# Side-chain swaps in a minibinder against a calponin-homology domain

The starting design was a 75-residue minibinder that sat on its target through two helices and a short stretch of loop. The target was a calponin-homology (CH) domain-containing protein from Bilateria, of which the sequence shown may be a single domain.

Target sequence: MIQATMKTTSPALGVCAVVFLTTCSDLSFEKKDPLASLVKGGGSKRNALLKWCQNKTMGYKGIDITNFSSSWNDGLAFCALLHTYLGDKIPYDQLDSKDKRRNFSIAFEAAESAGIPSTLNVNELICLERPDWQSIMTYVTSIYKHFET

Starting binder: QLRALVREHAYDNGIAETAEEVEEEEEEDDGGEDSPDFVFFLSNFQRFLKRHGYPPLSAADVRMVRRLYRRLARQ

Predicted structure:
């Protein structure tokens, strides 16, 4: 009933998203969740995406992806993941974990060249030992969506 | 300290809403099956510890990690 009035149209729908829908058109979102195909028989979408990152980057030196925060703080994990798709744009074997700005710039520029929007700020990232996991996961989700869906 | 590392790792994986200290539950480990999410968390935590030069977890350490994970995951 309220669901029916709120999704609507002109604006009614947007407003009606307030209580259960400040939570958004959740049903619609769930049907279009880019991570849905990763979940098999249990486990969270976050864990499924993390496992995907680990599997895709198997064999890459200098990284160990165990979370969506500190594992990404020198930019090498982004470079490794994107190198699996865009190897010609990322000189992975020449990267240095200490040159964080260069690593982030190479990764994000390569991703932008492929059509993945930049949602992370290099200047903020280089100052954070434990960057915001939600921001990292959102960006990694956009990589997955771009290449795997 | 190990408990602090567990909280930080849980926060960095979106398990806990805060990295701040929380009290452990009084409930004992009832011997039930570990969830797939906990098994994955523990595996990644052990890899994190190894990469950063910490000693491996004892059986008692694993039991403490399980109790704390259950508390944090309910937040």
């Amino acid at each position: 009933m309220i669901q029916a009035t709120m999704k609507t149209t002109s604006p009614a729908l947007g407003v009606c998203a307030v209580v259960f829908l400040t939570t958004c058109s959740d049903l619609s979102f769930e049907k279009k969740d880019p991570l849905a195909s990763l979940v098999k028989g249990g486990g969270s979408k976050r864990n499924a995406l993390l496992k995907w990152c680990q599997n895709k980057t198997m064999g890459y030196k200098g990284i160990d992806i165990t979370n969506f925060s500190s594992s990404w703080n020198d930019g090498l994990a982004f470079c490794a993941l994107l190198h699996t798709y865009l190897g010609d744009k990322i000189p992975y074997d020449q990267l240095d974990s200490k040159d964080k700005r260069r690593n982030f710039s190479i990764a994000f520029e390569a991703a932008e060249s492929a059509g993945i929007p930049s949602t992370l700020n290099v200047n903020e990232l280089i100052c954070l030992e434990r960057p915001d996991w939600q921001s990292i996961m959102t960006y990694v989700t956009s990589i997955y969506k771009h290449f795997e869906t | 300290q190990l408990r602090a590392l567990v909280r930080e790792h849980a926060y960095d994986n979106g398990i806990a809403e805060t990295a701040e200290e929380v009290e452990e539950e009084e409930e004992e480990d009832d011997g039930g099956e570990d969830s797939p999410d906990f098994v994955f968390f523990l595996s990644n935590f052990q890899r994190f510890l190894k990469r950063h030069g910490y000693p491996p977890l004892s059986a008692a350490d694993v039991r403490m990690v399980r109790r704390l994970y259950r508390r944090l995951a309910r937040q």

The binder's first helix and the loop after it lay against target Arg46, Arg130 and the loop from Thr66 to Ser69. Its second helix met the target helix bearing Asn47, Leu50, Lys51 and Gln54, and reached the neighboring loop around Asp64.

All structures and outcomes here were computed, with no affinity measurements behind them. Each step made one swap in the reference, meaning the best design up to that point.

## 1. Leucine in place of Arg47

Arg47, on the binder's second helix, formed a salt bridge with target Asp64 and rested against Thr66. Introduced into this binder, leucine was a large setback for predicted binding. The variant could not be placed reliably on the target. Leucine is shorter and uncharged, so the likely cost was the loss of Asp64's positive partner.

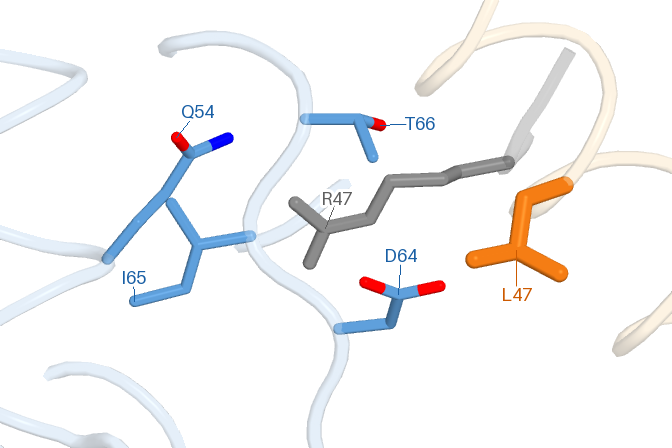
Leucine (orange) in place of Arg47 (gray), overlaid on the reference pose, with target Gln54, Asp64, Ile65 and Thr66 in blue. Dashes in these pictures mark polar contacts in a single prediction; the text goes by what most predictions agree on, which may be fewer bonds.

## 2. Glutamate in place of Tyr11

Tyr11, on the binder's first helix, only grazed target Arg130 and Trp133. Predicted engagement of the target by the glutamate variant waned sharply, and no dependable bound arrangement emerged. Such light contacts hardly explained the drop. Possibly the ring supported the binder's fold, or another acid beside its Glu8 and Asp12 was poorly tolerated.

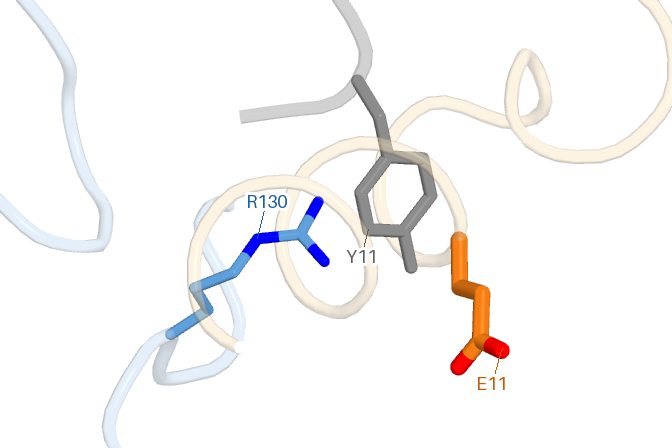
Glutamate in place of Tyr11, overlaid on the reference pose near target Arg130.

## 3. Alanine in place of Asn44

From the binder's second helix, Asn44 hydrogen-bonded to target Gln54 and leaned on Thr66. The predicted affinity with alanine trailed that of the reference by a wide margin, and the complex became uncertain. A methyl group cannot hydrogen-bond, so the swap probably removed a link spanning the target's helix and its adjacent loop.

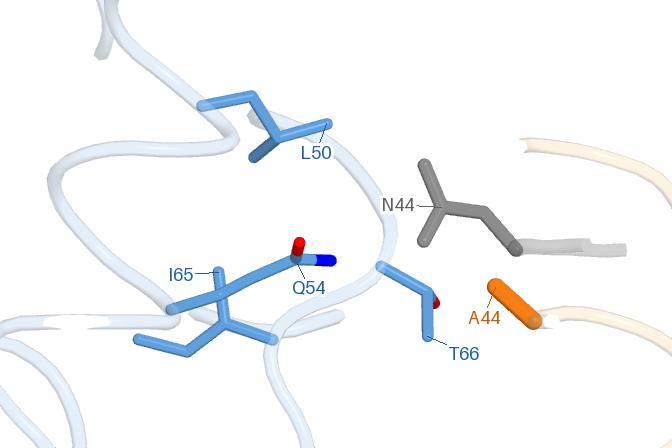
Alanine in place of Asn44, overlaid on the reference pose among target Leu50, Gln54, Ile65 and Thr66.

## 4. Tyrosine in place of Asp37

Asp37, also on the binder's second helix, made a hydrogen bond with target Asn47. For tyrosine, the computed binding verdict was strongly unfavorable, with no trustworthy placement on the target. Trading a compact carboxylate for a long, neutral aromatic group presumably broke that bond.

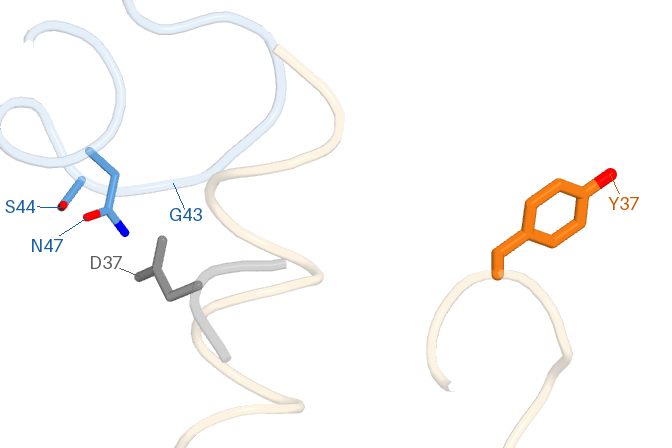
Tyrosine in place of Asp37, overlaid on the reference pose beside target Gly43, Ser44 and Asn47.

## 5. Isoleucine in place of Arg51

The binder's Arg51 reached from the second helix to hydrogen-bond with the backbone of target Gly62, lying along Ile63 and Asp64. Isoleucine here was a major setback for modelled binding, leaving the binder's position unresolved. Exposed backbone carbonyls suit a long hydrogen-bond donor, and isoleucine probably failed for lack of both reach and polarity.

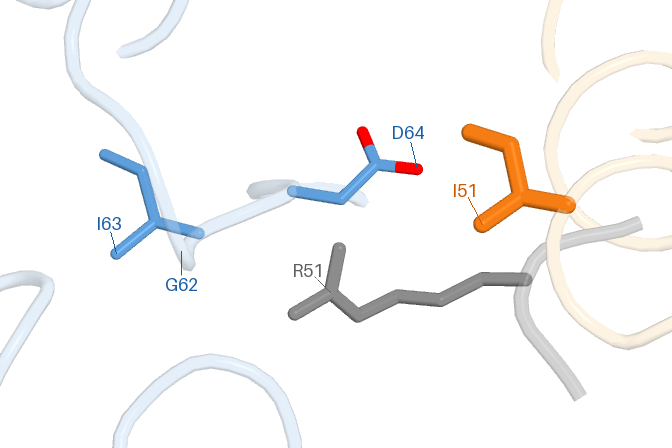
Isoleucine in place of Arg51, overlaid on the reference pose by target Gly62, Ile63 and Asp64.

## 6. Asparagine in place of Asp37

This swap kept the size of the binder's Asp37, the hydrogen-bond partner of target Asn47, while removing its charge. Modelled engagement fell steeply, and no convincing complex formed. Since both asparagine and tyrosine fared badly, bulk alone could not be the explanation. The carboxylate itself seemed to matter, perhaps as the stronger hydrogen-bond acceptor.

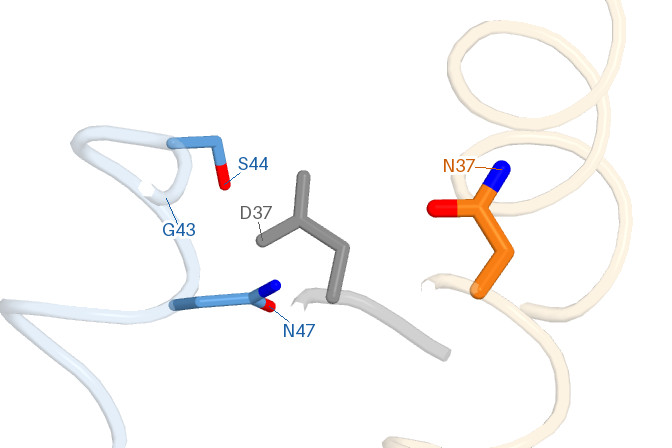
Asparagine in place of Asp37, overlaid on the reference pose beside target Gly43, Ser44 and Asn47.

## 7. Glutamate in place of Gly14

Gly14, in the loop just after the binder's first helix, hydrogen-bonded through its backbone to target Arg46. The expected affinity with glutamate fell far short of the reference's, and the docking was unreliable. Although an acid might seem suited to a nearby arginine, glycine allows backbone angles that other residues resist, and this turn may have needed them.

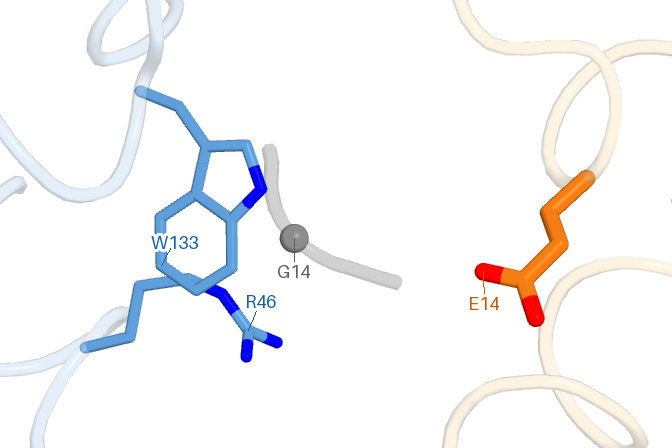
Glutamate in place of Gly14, overlaid on the reference pose near target Arg46 and Trp133.

## 8. Valine in place of Ala19

Ala19 lay in a binder loop and had no lasting contact with the target. The predicted verdict on valine was heavily unfavorable, with no well-defined binding mode. The contacts offered no explanation, though a branched side chain may have disturbed the binder's own shape.

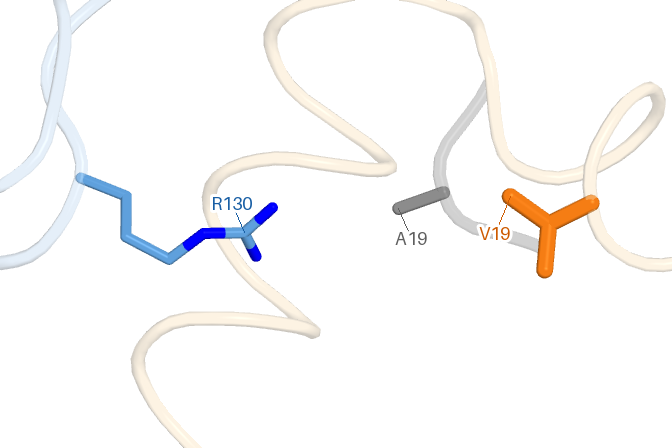
Valine in place of Ala19, overlaid on the reference pose with target Arg130.

## 9. Aspartate in place of Glu28

Glu28 belonged to an acidic loop of the binder and made no consistent target contact. Introduced here, aspartate was an improvement for predicted binding, and the variant became the reference. Asp28 likewise stayed clear of the target, so contacts did not account for the gain. Shortening the side chain at constant charge might have altered the loop's preferred shape.

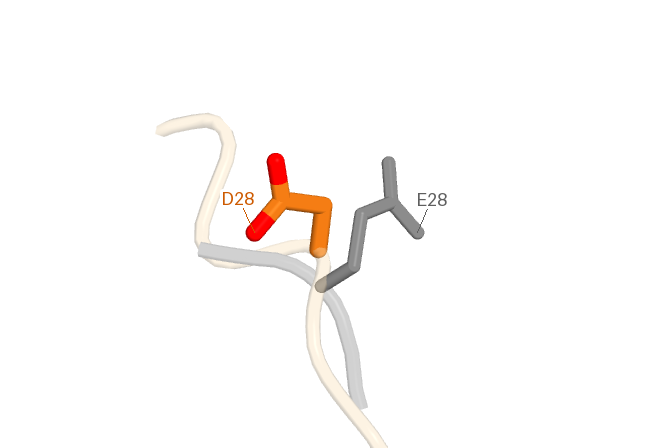
Aspartate in place of Glu28, with no target residue close enough to draw.

## 10. Tyrosine in place of Arg47

In the new reference, binder Arg47 still paired with target Asp64 and touched Thr66. Computed engagement by the tyrosine variant weakened greatly, and its position on the target was doubtful. Tyrosine is large and can donate a hydrogen bond, but like leucine it lacks the positive charge that Asp64 apparently favored.

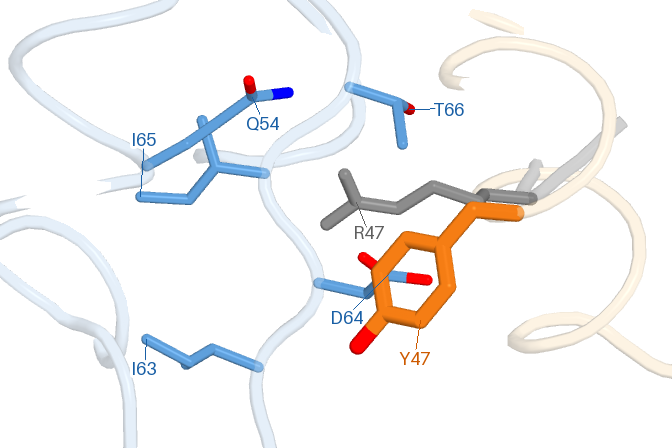
Tyrosine in place of Arg47, overlaid on the reference pose by target Gln54 and Ile63 through Thr66.

## 11. Leucine in place of Gly14

Here a hydrophobic side chain was added at binder Gly14, whose backbone bonded to target Arg46. Predicted affinity lagged far behind that of the reference, and no credible complex resulted. With an acidic and a nonpolar residue both faring badly, the likelier problem was having any sizable side chain, through crowding or backbone strain.

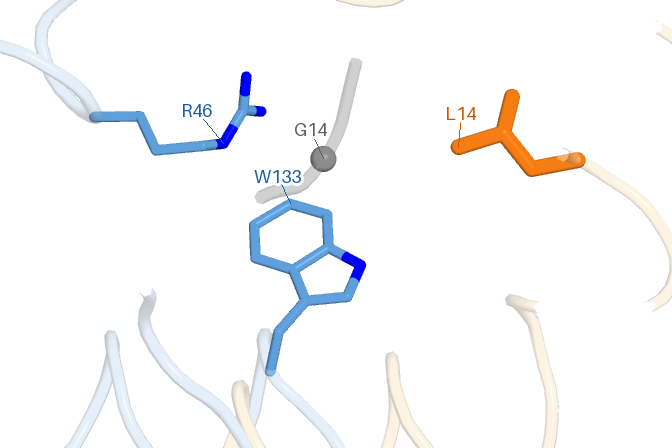
Leucine in place of Gly14, overlaid on the reference pose near target Arg46 and Trp133.

## 12. Glutamine in place of Asn13

Asn13, at the end of the binder's first helix, bonded through its backbone to target Arg46 and nestled against Asn67. For glutamine, the modelled binding verdict was decidedly unfavorable, and the binder found no reliable seat. The amide was retained but pushed outward by a methylene, which suggested that this spot demanded a precise fit.

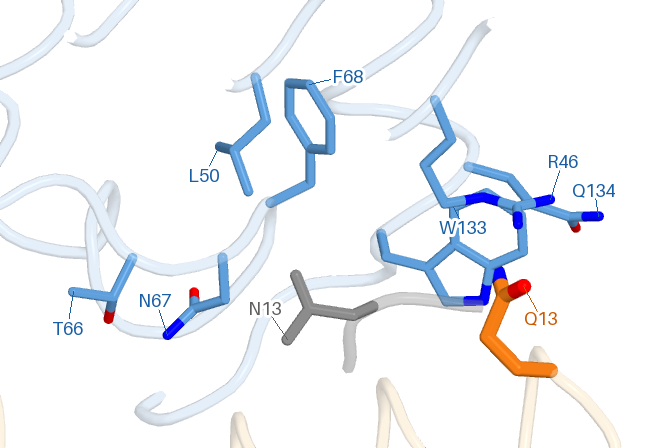
Glutamine in place of Asn13, overlaid on the reference pose among target Arg46, Leu50, Thr66 through Phe68, and Trp133.

## 13. Isoleucine in place of Arg47

A branched hydrocarbon replaced the binder arginine that bridged to target Asp64 and lay on Thr66. The swap was a severe setback for expected binding, and the bound geometry was left in doubt. Leucine, tyrosine and isoleucine differ in shape but are all neutral, so the lost salt bridge was the simplest shared explanation.

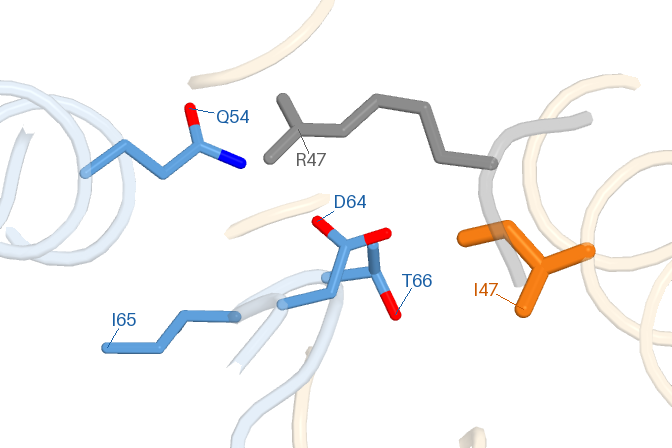
Isoleucine in place of Arg47, overlaid on the reference pose by target Gln54, Asp64, Ile65 and Thr66.

## 14. Leucine in place of Arg51

Binder Arg51 held the backbone of target Gly62 by a hydrogen bond and ran past Ile63 and Asp64. Predicted engagement by the leucine variant dropped sharply, with no dependable placement. Leucine suits helices better than isoleucine does, yet it too fared badly, pointing to the missing polar tip as the probable cause.

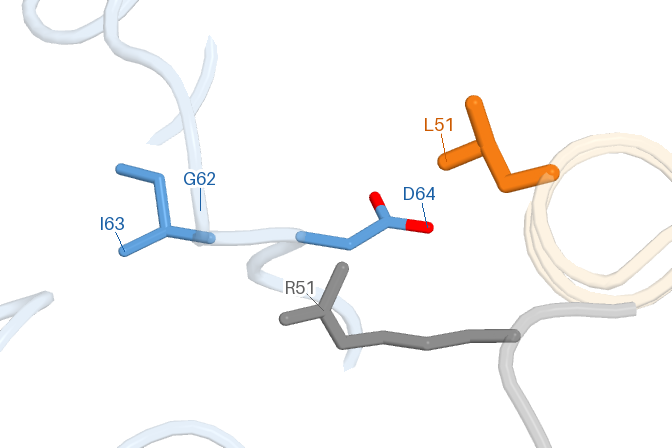
Leucine in place of Arg51, overlaid on the reference pose by target Gly62, Ile63 and Asp64.

## 15. Aspartate in place of Asn13

This swap preserved the shape of binder Asn13, which contacted target Arg46 and Asn67, while making it acidic. The computed affinity trailed the reference's badly, and the complex was poorly determined. Aspartate lacks the amide's donor group, while glutamine carries it farther out, so the site probably required a neutral amide at asparagine's length.

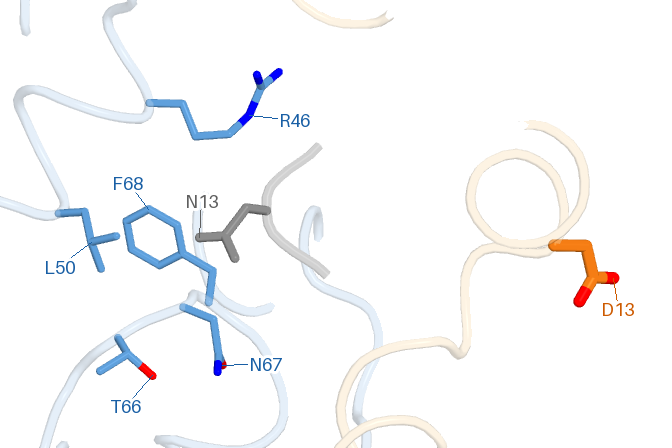
Aspartate in place of Asn13, overlaid on the reference pose among target Arg46, Leu50, Thr66, Asn67 and Phe68.

## 16. Phenylalanine in place of His9

His9, on the binder's first helix, rested against target Thr66. The predicted binding verdict on phenylalanine was favorable, and this variant, still carrying Asp28, became the reference. Phe9 kept the Thr66 contact and also lay against Asn67. The slightly larger, nonpolar ring probably covered this loop more fully, and at less cost in shed water than histidine.

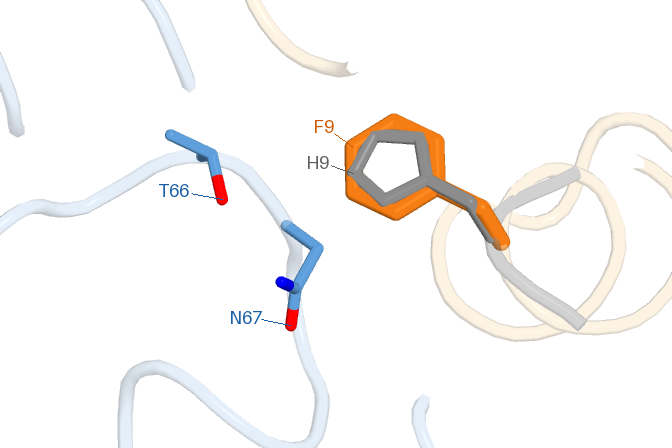
Phenylalanine in place of His9, beside target Thr66 and Asn67.

## 17. Glutamate in place of Ser43

Ser43 sat on the binder's second helix without any persistent target contact. Introduced into this binder, glutamate was a roughly neutral change for predicted binding, so the reference kept its serine. Glu43 did not engage the target either, and presumably had room to leave its charge in solvent.

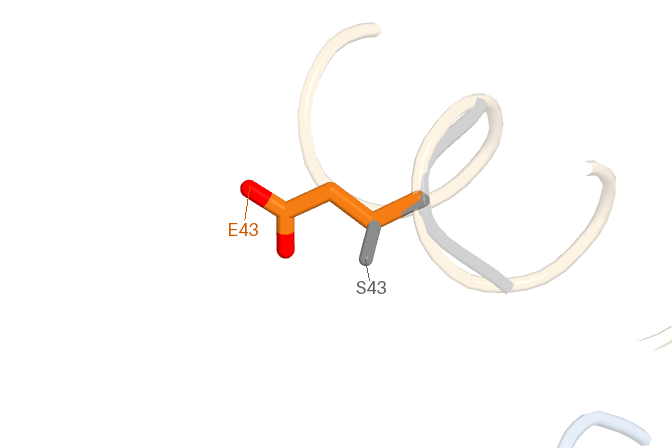
Glutamate in place of Ser43, with no target residue close enough to draw.

## 18. Leucine in place of Arg51, alongside Phe9

This swap was repeated in the reference carrying Phe9, where binder Arg51 bonded to the backbone of target Gly62 and touched Asp64. Modelled engagement again waned greatly, and no reliable bound structure appeared. The added contact on the first helix apparently could not make up for losing this polar anchor on the second.

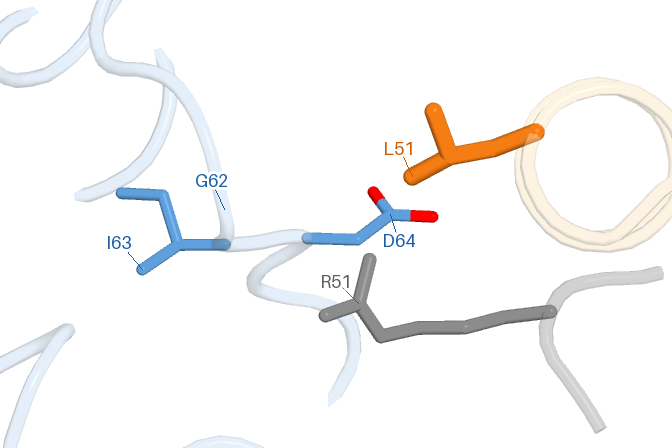
Leucine in place of Arg51, overlaid on the Phe9 reference pose by target Gly62, Ile63 and Asp64.

## The best design

The best design came from step 16 and carried aspartate in place of Glu28 and phenylalanine in place of His9. Its predicted binding was far better than that of the start, and its interface was modelled with confidence.

Final binder: QLRALVREFAYDNGIAETAEEVEEEEEDDDGGEDSPDFVFFLSNFQRFLKRHGYPPLSAADVRMVRRLYRRLARQ

The starting hydrogen bonds and salt bridges persisted. In addition, binder Tyr11 lay against target Trp133 and hydrogen-bonded to it through the backbone, while binder Asn13 bonded to the backbone of target Thr66, consistent with a need for its amide.

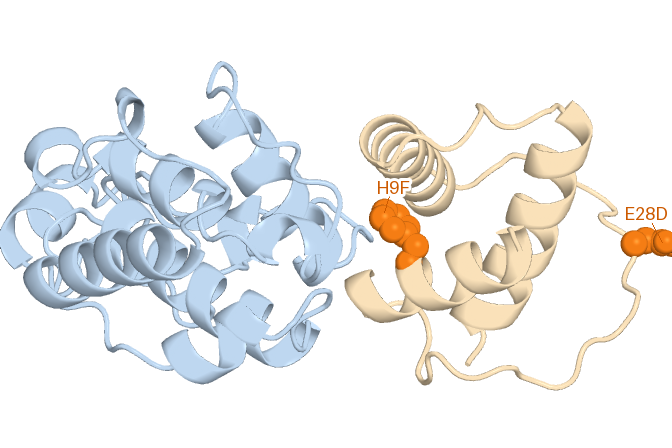
The whole final complex, with the target in pale blue, the binder in pale orange and the changed side chains, Phe9 and Asp28, as orange spheres.

## What the target wanted from a binder

On the binder's second helix, the predictions favored precisely placed polar groups: aspartate at 37 for target Asn47, asparagine at 44 for Gln54, and arginines at 47 and 51 for Asp64 and the Gly62 backbone. Binder Phe40, never swapped, supplied a broad contact across target Asn47, Leu50, Lys51 and Gln54.

On the first helix and its turn, they favored phenylalanine at 9 over target Thr66 and Asn67, tyrosine at 11 beside Trp133, and asparagine at 13 with glycine at 14 facing Arg46. Binder Glu8 and Asp12, also untested, met target Arg130, with Asp12 forming a salt bridge there and a backbone bond to Phe68.

The predictions argued against hydrophobic replacements for the polar anchors, sizable side chains at 14, an acid at 11, and even close substitutes at 13 and 37. Binder positions without target contacts needed individual judgment: aspartate was preferred at 28, glutamate was tolerated at 43, and valine was best avoided at 19.